# Varying a nanobody against dynein axonemal heavy chain 2-like

The target was dynein axonemal heavy chain 2-like from *Mercenaria mercenaria*, possibly a single domain of it.

Target sequence: MEGSGKPVEHDRRMSIISQASMAVSQLPKGNLQEIKSYAKPPEAVKEVLSAAMLLLGHQESEVNWKMVQKCLAKLGEESLQQRVADMDLEKIPQKNIEKAKAILSKYDEDKIAKVSLAVKAIYVWVDAVTEY

Starting nanobody, numbered sequentially along the chain: EVQLVESGGGLVQPGGSLRLSCAASGFNFMLFPMSWVRQAPGKGLEWVATISDFRGRTDYVDSVQGRFTISRDNAKKSLYLQMNSLRAEDTAVYYCARHYIGGKRRSLDFDKRGQGTLVTVSS

Here is the predicted structure of the unmutated complex.
């Protein structure tokens, strides 16, 4: 088997993912509370958060805005921040990665940043994980 | 059904150019990293170039860097390899390959490939 991914490239991608995960894990709770408070969020917010839920292992059929709001309300080990920090990238279902990529392809980082810097951090994490 | 069909191979003199094409069907093309790989006579399979999904990042084996250009047209579901300054050692069957949707680039870790197109570089 010819080189199963050069160590330098693998380490670089893991570093990018680690930085993105840290940014999400350090999001102030107030920023997450603001996102959670949307009764009818902007479509980009809903879709980026949906992509994040897919990467965290949720089935597409269970992902909707109410479910996202419940996830954003959780604390401690079940918090979004901790789940992102603890994620096992190799266990993400390939089908979920495909669907998260399809969502990601509709938006760019600059447009997301204009809506919310907190959602931008989540977008950057989705981008890093789906490029792994 | 996933299908990859290569074309554009042929006989060319050293220093010449060829453009390879690959028509993809049966999957959401823009979401998958794609590669060209090649097999020289009597040799094993060698990775040549990869282009990422819709983000379009490219990478090349050192021996073709600066001479070959990989590109994709997502609307036409097509992958291309522009080969310039061809050398005898570029003689091989070239295959279009689809990687797993989170799979490693710069590798032979792909889940589908075509039947190949022969490139012969000879005087």
């Amino acid at each position: 088997m010819e080189g199963s991914g050069k160590p330098v490239e693998h380490d670089r991608r893991m570093s990018i993912i680690s930085q993105a995960s840290m940014a999400v894990s350090q999001l102030p709770k107030g920023n997450l509370q603001e996102i959670k408070s949307y009764a009818k969020p902007p479509e980009a917010v809903k879709e980026v958060l949906s992509a994040a839920m897919l990467l965290l292992g949720h089935q597409e059929s269970e992902v909707n805005w109410k479910m996202v709001q419940k996830c954003l309300a959780k604390l401690g080990e079940e918090s979004l921040q901790q789940r992102v920090a603890d994620m096992d990238l190799e266990k993400i279902p390939q089908k979920n990665i495909e669907k998260a990529k399809a969502i990601l392809s509709k938006y760019d980082e600059d447009k997301i940043a204009k809506v919310s810097l907190a959602v931008k951090a989540i977008y950057v994490w989705v981008d890093a994980v789906t490029e792994y | 059904e996933v299908q990859l069909v290569e074309s554009g191979g042929g006989l060319v003199q050293p220093g010449g150019s060829l453009r390879l094409s690959c028509a993809a069907s049966g999957f959401n093309f823009m979401l998958f990293p794609m590669s060209w790989v090649r097999q020289a006579p009597g040799k094993g399979l060698e990775w040549v170039a990869t282009i990422s999904d819709f983000r379009g990042r490219t990478d090349y084996v050192d021996s073709v860097q600066g001479r070959f250009t990989i590109s994709r047209d997502n609307a036409k579901k097509s992958l291309y390899l522009q080969m310039n300054s061809l050398r005898a050692e570029d003689t091989a069957v070239y295959y279009c390959a689809r990687h797993y949707i989170g799979g490693k680039r710069r590798s032979l870790d792909f889940d589908k490939r075509g039947q190949g197109t022969l490139v012969t570089v000879s005087s």

All structures and effects described here were predicted by computer, and none was measured.

## Trial 1: F54Y/R57L/I101V/R106F

Consider F54Y/R57L/I101V/R106F, which was predicted to worsen binding. In the starting nanobody, F54 in CDR2 lay against target K101, L104 and S105, and R57 formed a salt bridge with target E131. In CDR3, I101 rested on target I97, E98 and K101, while R106 had no lasting partner.

The variant could not be placed reliably. Losing the bridge and trimming I101 may both have mattered. The starting design remained the baseline.

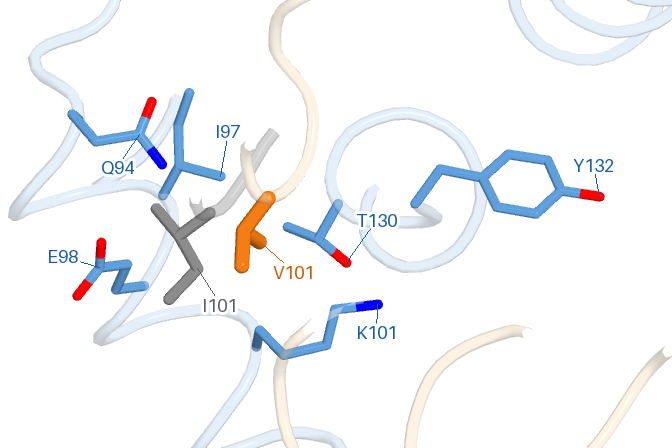
I101V near target I97, E98 and K101, with the old side chain gray, the new one orange and target residues blue. These views use one predicted model apiece and draw its polar contacts as dashes; the text goes by what most predictions agree on, which may be fewer bonds.

## Trial 2: K104R/R105N

The binder was altered by K104R/R105N, and its predicted grip tightened. In CDR3, R105 had paired with target E131 but also sat near the positive target R13. Neutral N105 instead hydrogen-bonded to the backbone of target Y132. R104 grazed target Q94 and Y132, where K104 had held nothing steadily.

The binder also shifted, bringing its Y100 against target Q94. Relief of charge repulsion may have helped, although neither substitution was tested alone. This variant became the baseline.

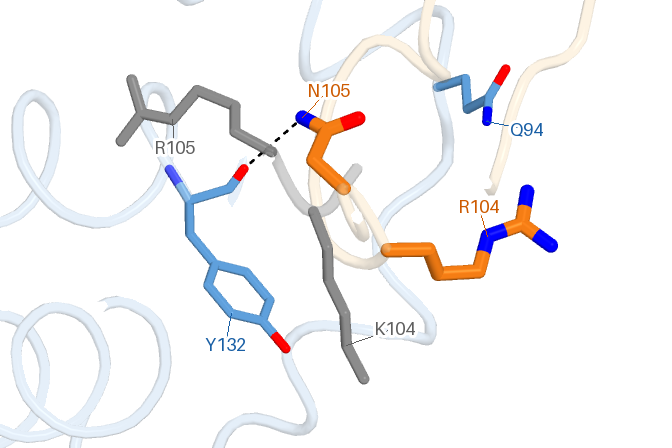
R105N and K104R near target Q94 and Y132, with the old binder overlaid on the new pose.

## Trial 3: N28D/L31F/D53K/G103R

For the N28D/L31F/D53K/G103R variant, modelled binding deteriorated sharply. L31 in CDR1 had nestled against target E98, K101 and A102, and D53 in CDR2 had formed a salt bridge with that same lysine. Binder N28 and G103 had made only glancing contacts.

No dependable pose emerged. D53K would set one positive charge against another, a plausible cause among the four changes.

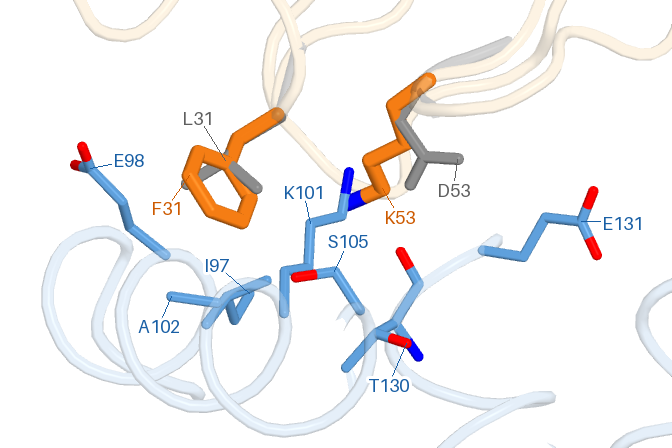
L31F and D53K overlaid on the baseline pose, near target E98, K101 and A102.

## Trial 4: R55N/R57Y

R55N/R57Y was predicted to weaken binding greatly. In CDR2, R55 had made a salt bridge with target D127 and hydrogen bonds to that residue's backbone and to target T130, while R57 had paired with target E131. The variant had no convincing placement, probably because neutral side chains could not complement this acidic stretch of helix.

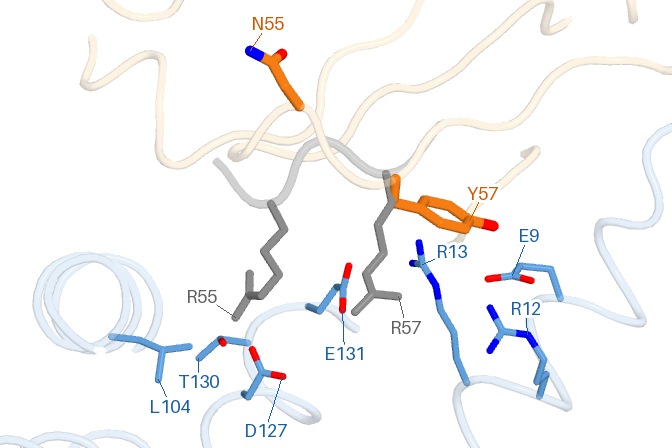
R55N and R57Y overlaid on the baseline pose, near target D127, T130 and E131.

## Trial 5: D59E/I101T/G103E/R104K

With D59E/I101T/G103E/R104K, the binder's computed hold loosened. Its I101 had lain along target Q94, E98 and K101, whereas the other three residues had touched only lightly. The variant docked differently: T101 skimmed target K114, E103 sat near the similarly charged target E109, and E59 and K104 had no stable partners. A smaller, polar residue at binder position 101 may have undermined the earlier fit.

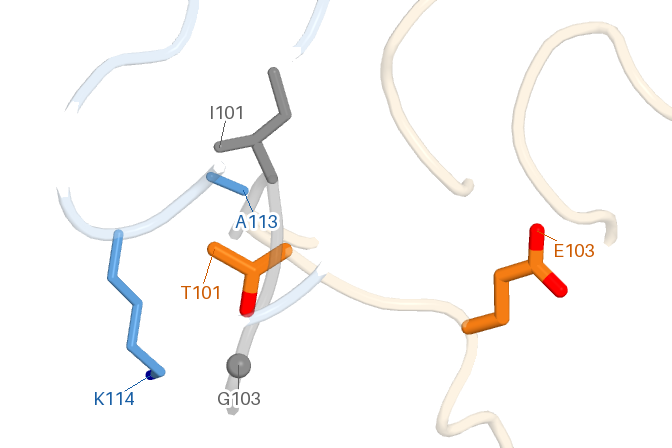
I101T and G103E near target A113 and K114, with the old binder overlaid on the new pose.

## Trial 6: F32Y/D53N/Y100H/R106L

For F32Y/D53N/Y100H/R106L, predicted binding fell steeply. Binder F32 had brushed target E98, Y100 had leaned on target Q94, and R106 had lacked a regular contact. The new pose was too uncertain to interpret. D53N removed the charge that paired with target K101, making it a reasonable suspect, though not an isolated one.

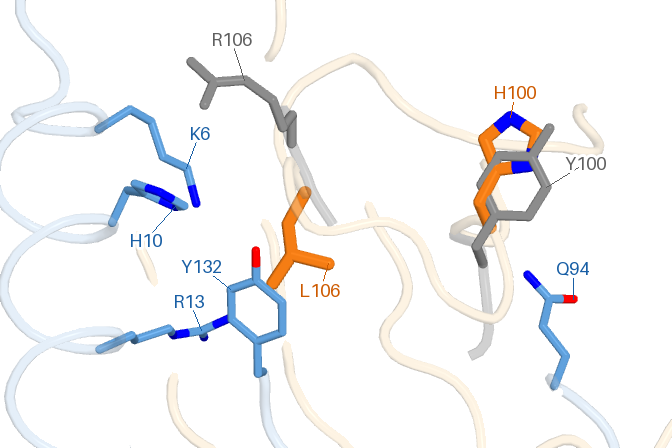
R106L and Y100H overlaid on the baseline pose, with target H10, Q94 and Y132.

## Trial 7: F54I/R104P

Consider F54I/R104P, which left modelled binding about the same. The binder nevertheless sat differently. Whereas F54 had met target K101, L104 and S105, I54 met target I16, Q19 and A20, and P104 lost the light contacts of R104. The new packing may have offset the old, so this did not show that isoleucine suited the original site. The baseline was kept.

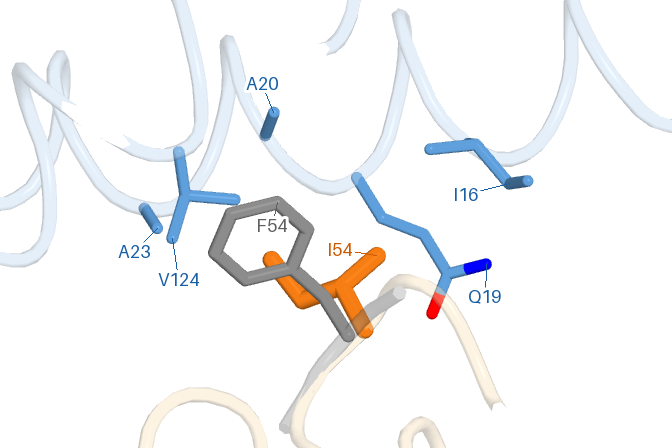
F54I near target I16, Q19 and A20, with the old binder overlaid on the new pose.

## Trial 8: R55S/R57S/I101L/G103S

The binder received R55S/R57S/I101L/G103S, and its predicted grip became much weaker. No trustworthy pose was found. Short, neutral serines could not reproduce the arginines' salt bridges to target D127 and E131, which suggests the same problem as in trial 4. Any cost of the two CDR3 substitutions could not be separated out.

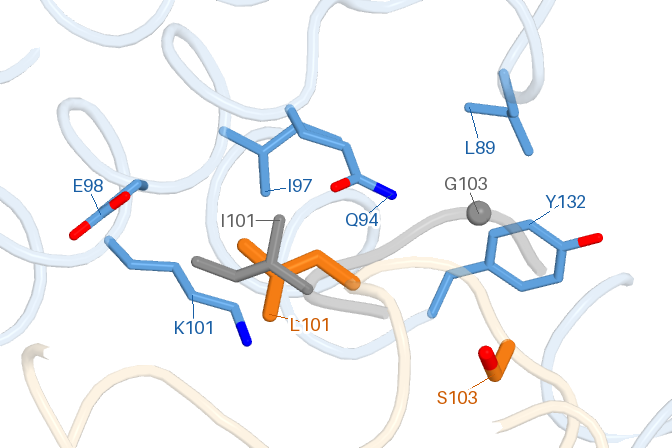
I101L and G103S overlaid on the baseline pose, near target Q94, E98, K101 and Y132.

## Trial 9: F54W

For the F54W variant, predicted binding improved greatly. Tryptophan lay against target K101, L104 and S105, just as phenylalanine had, so new partners did not explain the gain. Its broader ring probably covered more of the leucine and of the lysine's hydrocarbon stem. F54W joined K104R/R105N in the baseline.

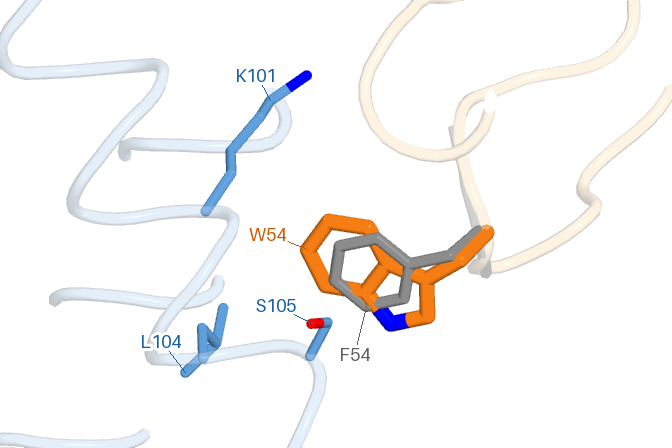
F54W beside target K101, L104 and S105.

## Trial 10: R104K

R104K was expected to leave binding essentially alone. In the new baseline, R104 had rested against target H10 and hydrogen-bonded to it. K104 kept no consistent contact, and binder R57 came near the positive target R12. The hydrogen bond therefore seemed dispensable, and the baseline stood.

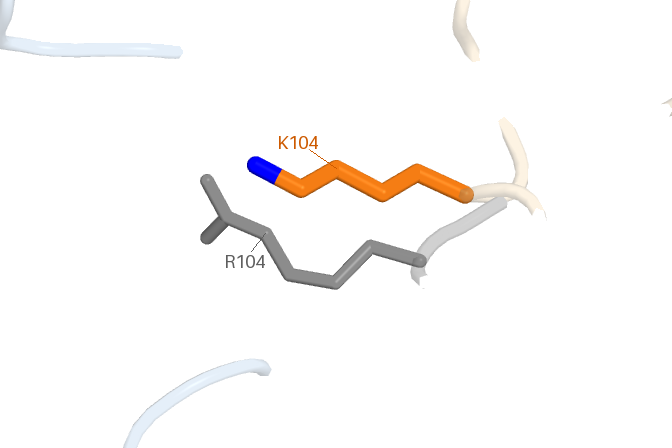
R104K, with the old binder overlaid on the new pose and no target residue near enough to draw.

## Trial 11: R55K

The binder was altered by R55K, which loosened its modelled grip severely. Although the positive charge remained, the variant could not be positioned with confidence. Lysine is shorter and lacks arginine's flat, branched array of hydrogen-bond donors, so it probably could not engage target D127 and T130 together.

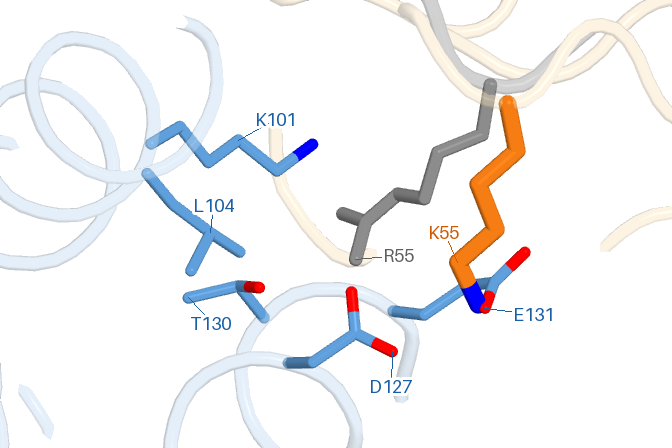
R55K overlaid on the baseline pose, near target D127, T130 and E131.

## Trial 12: P33S/G103H/R104K/N105R

For P33S/G103H/R104K/N105R, computed binding improved. G103 had only grazed target I97 and Y132, but H103 settled against target L89 and Y132 and hydrogen-bonded to the backbone of target V129. Binder S33 had no steady partner, while K104 and R105 lightly touched target E90 and H10, respectively.

As the pose shifted, framework L45 met target M1 and binder D53 gained packing against target K101. Binder I101 lost its packing on that lysine, and R55 its bond to the backbone of target T130. Histidine's ring plausibly filled space that glycine left empty, but it was not tested alone. All four substitutions entered the baseline.

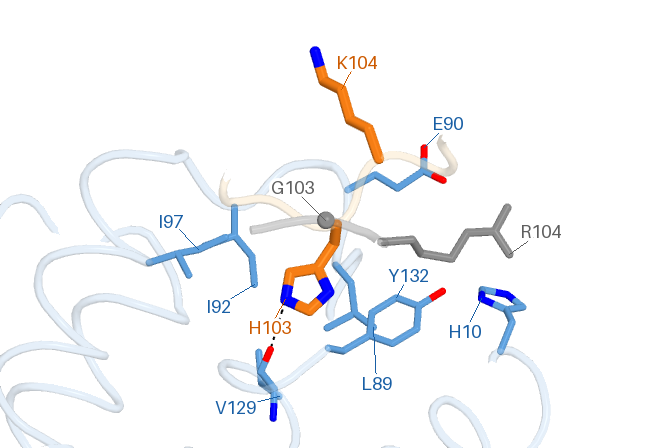
G103H and R104K near target L89, E90, V129 and Y132.

## Trial 13: D53T

Consider D53T, which made predicted binding much worse. D53 had both pressed against target K101 and paired with its charge. Threonine cannot make that salt bridge, and the variant had no reliable pose. This single substitution supported the suspicion from trials 3 and 6 that the negative charge mattered.

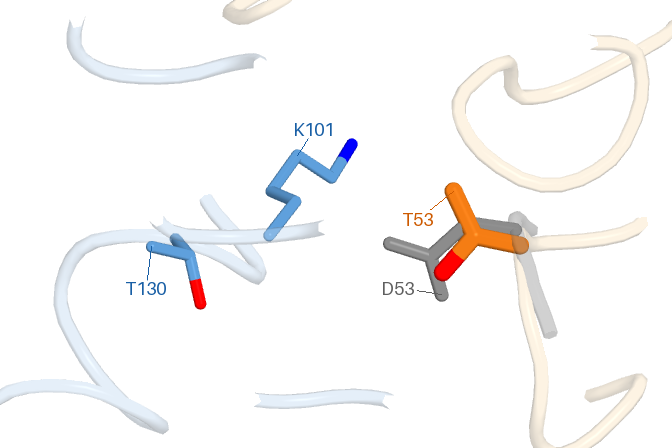
D53T overlaid on the baseline pose, near target K101 and T130.

## Trial 14: F32H/K104L

After F32H/K104L, the binder's predicted hold was far weaker. F32 had rested on target E98, a contact that H32 did not keep. L104 moved onto target L89 and Y132, while binder H103 lost target L89 and its bond to target V129, and I101 lost target Q94. Leucine may have displaced histidine from this patch, though F32H could also have contributed.

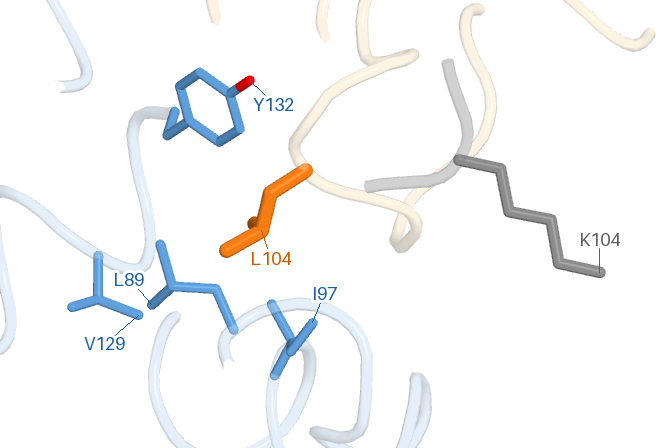
K104L near target L89, V129 and Y132, with the old binder overlaid on the new pose.

## Trial 15: R55H

For the R55H variant, modelled binding deteriorated greatly. No credible pose replaced the one in which R55 had engaged target D127, T130 and E131. Histidine is shorter and mostly uncharged at neutral pH, so it probably lacked both the reach and the charge for this site.

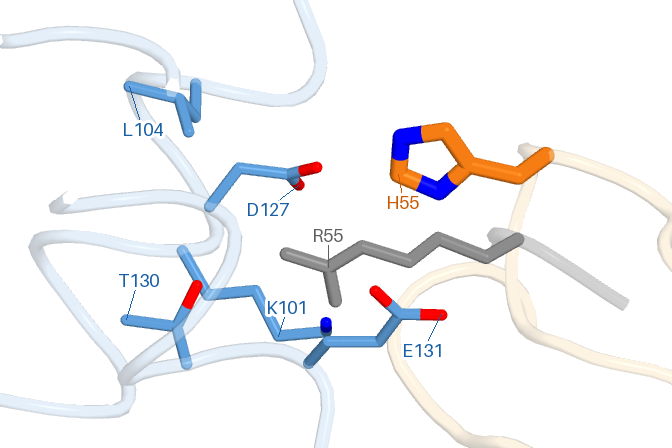
R55H near target D127, T130 and E131.

## What the predictions favor

The best design came from trial 12 and was predicted to bind far better than the start. It carried P33S/F54W/G103H, with positions 104 and 105 back at their starting residues.

Final sequence: EVQLVESGGGLVQPGGSLRLSCAASGFNFMLFSMSWVRQAPGKGLEWVATISDWRGRTDYVDSVQGRFTISRDNAKKSLYLQMNSLRAEDTAVYYCARHYIGHKRRSLDFDKRGQGTLVTVSS

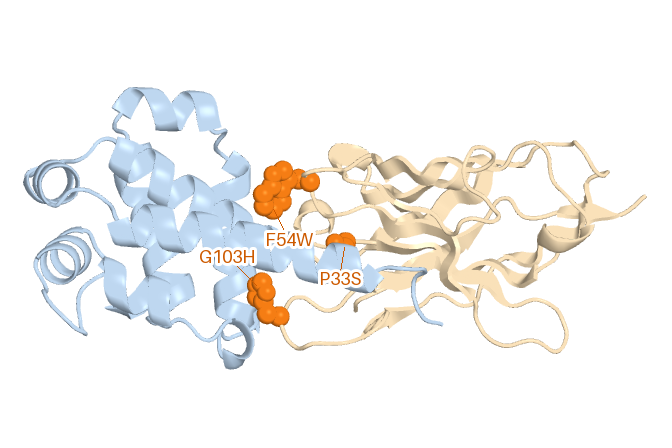
The final complex, with the target pale blue, the binder pale orange and side chains differing from the start as orange spheres.

The predictions favor an interface anchored by CDR2: an aspartate at 53 for target K101, a broad tryptophan at 54 over target K101, L104 and S105, and an arginine at 55 for target D127 and T130. Binder R57 complements target E131, although it was never changed alone.

On less direct evidence, they favor hydrophobic binder residues L31, F32 and I101 along the target helix from Q94 to A102, and a histidine at 103 against target L89 and Y132. Binder position 104 accepted either lysine or arginine. The changes to avoid are removing or reversing the charge at 53, replacing R55 even with lysine, and possibly placing a hydrophobic residue at 104 that competes with H103.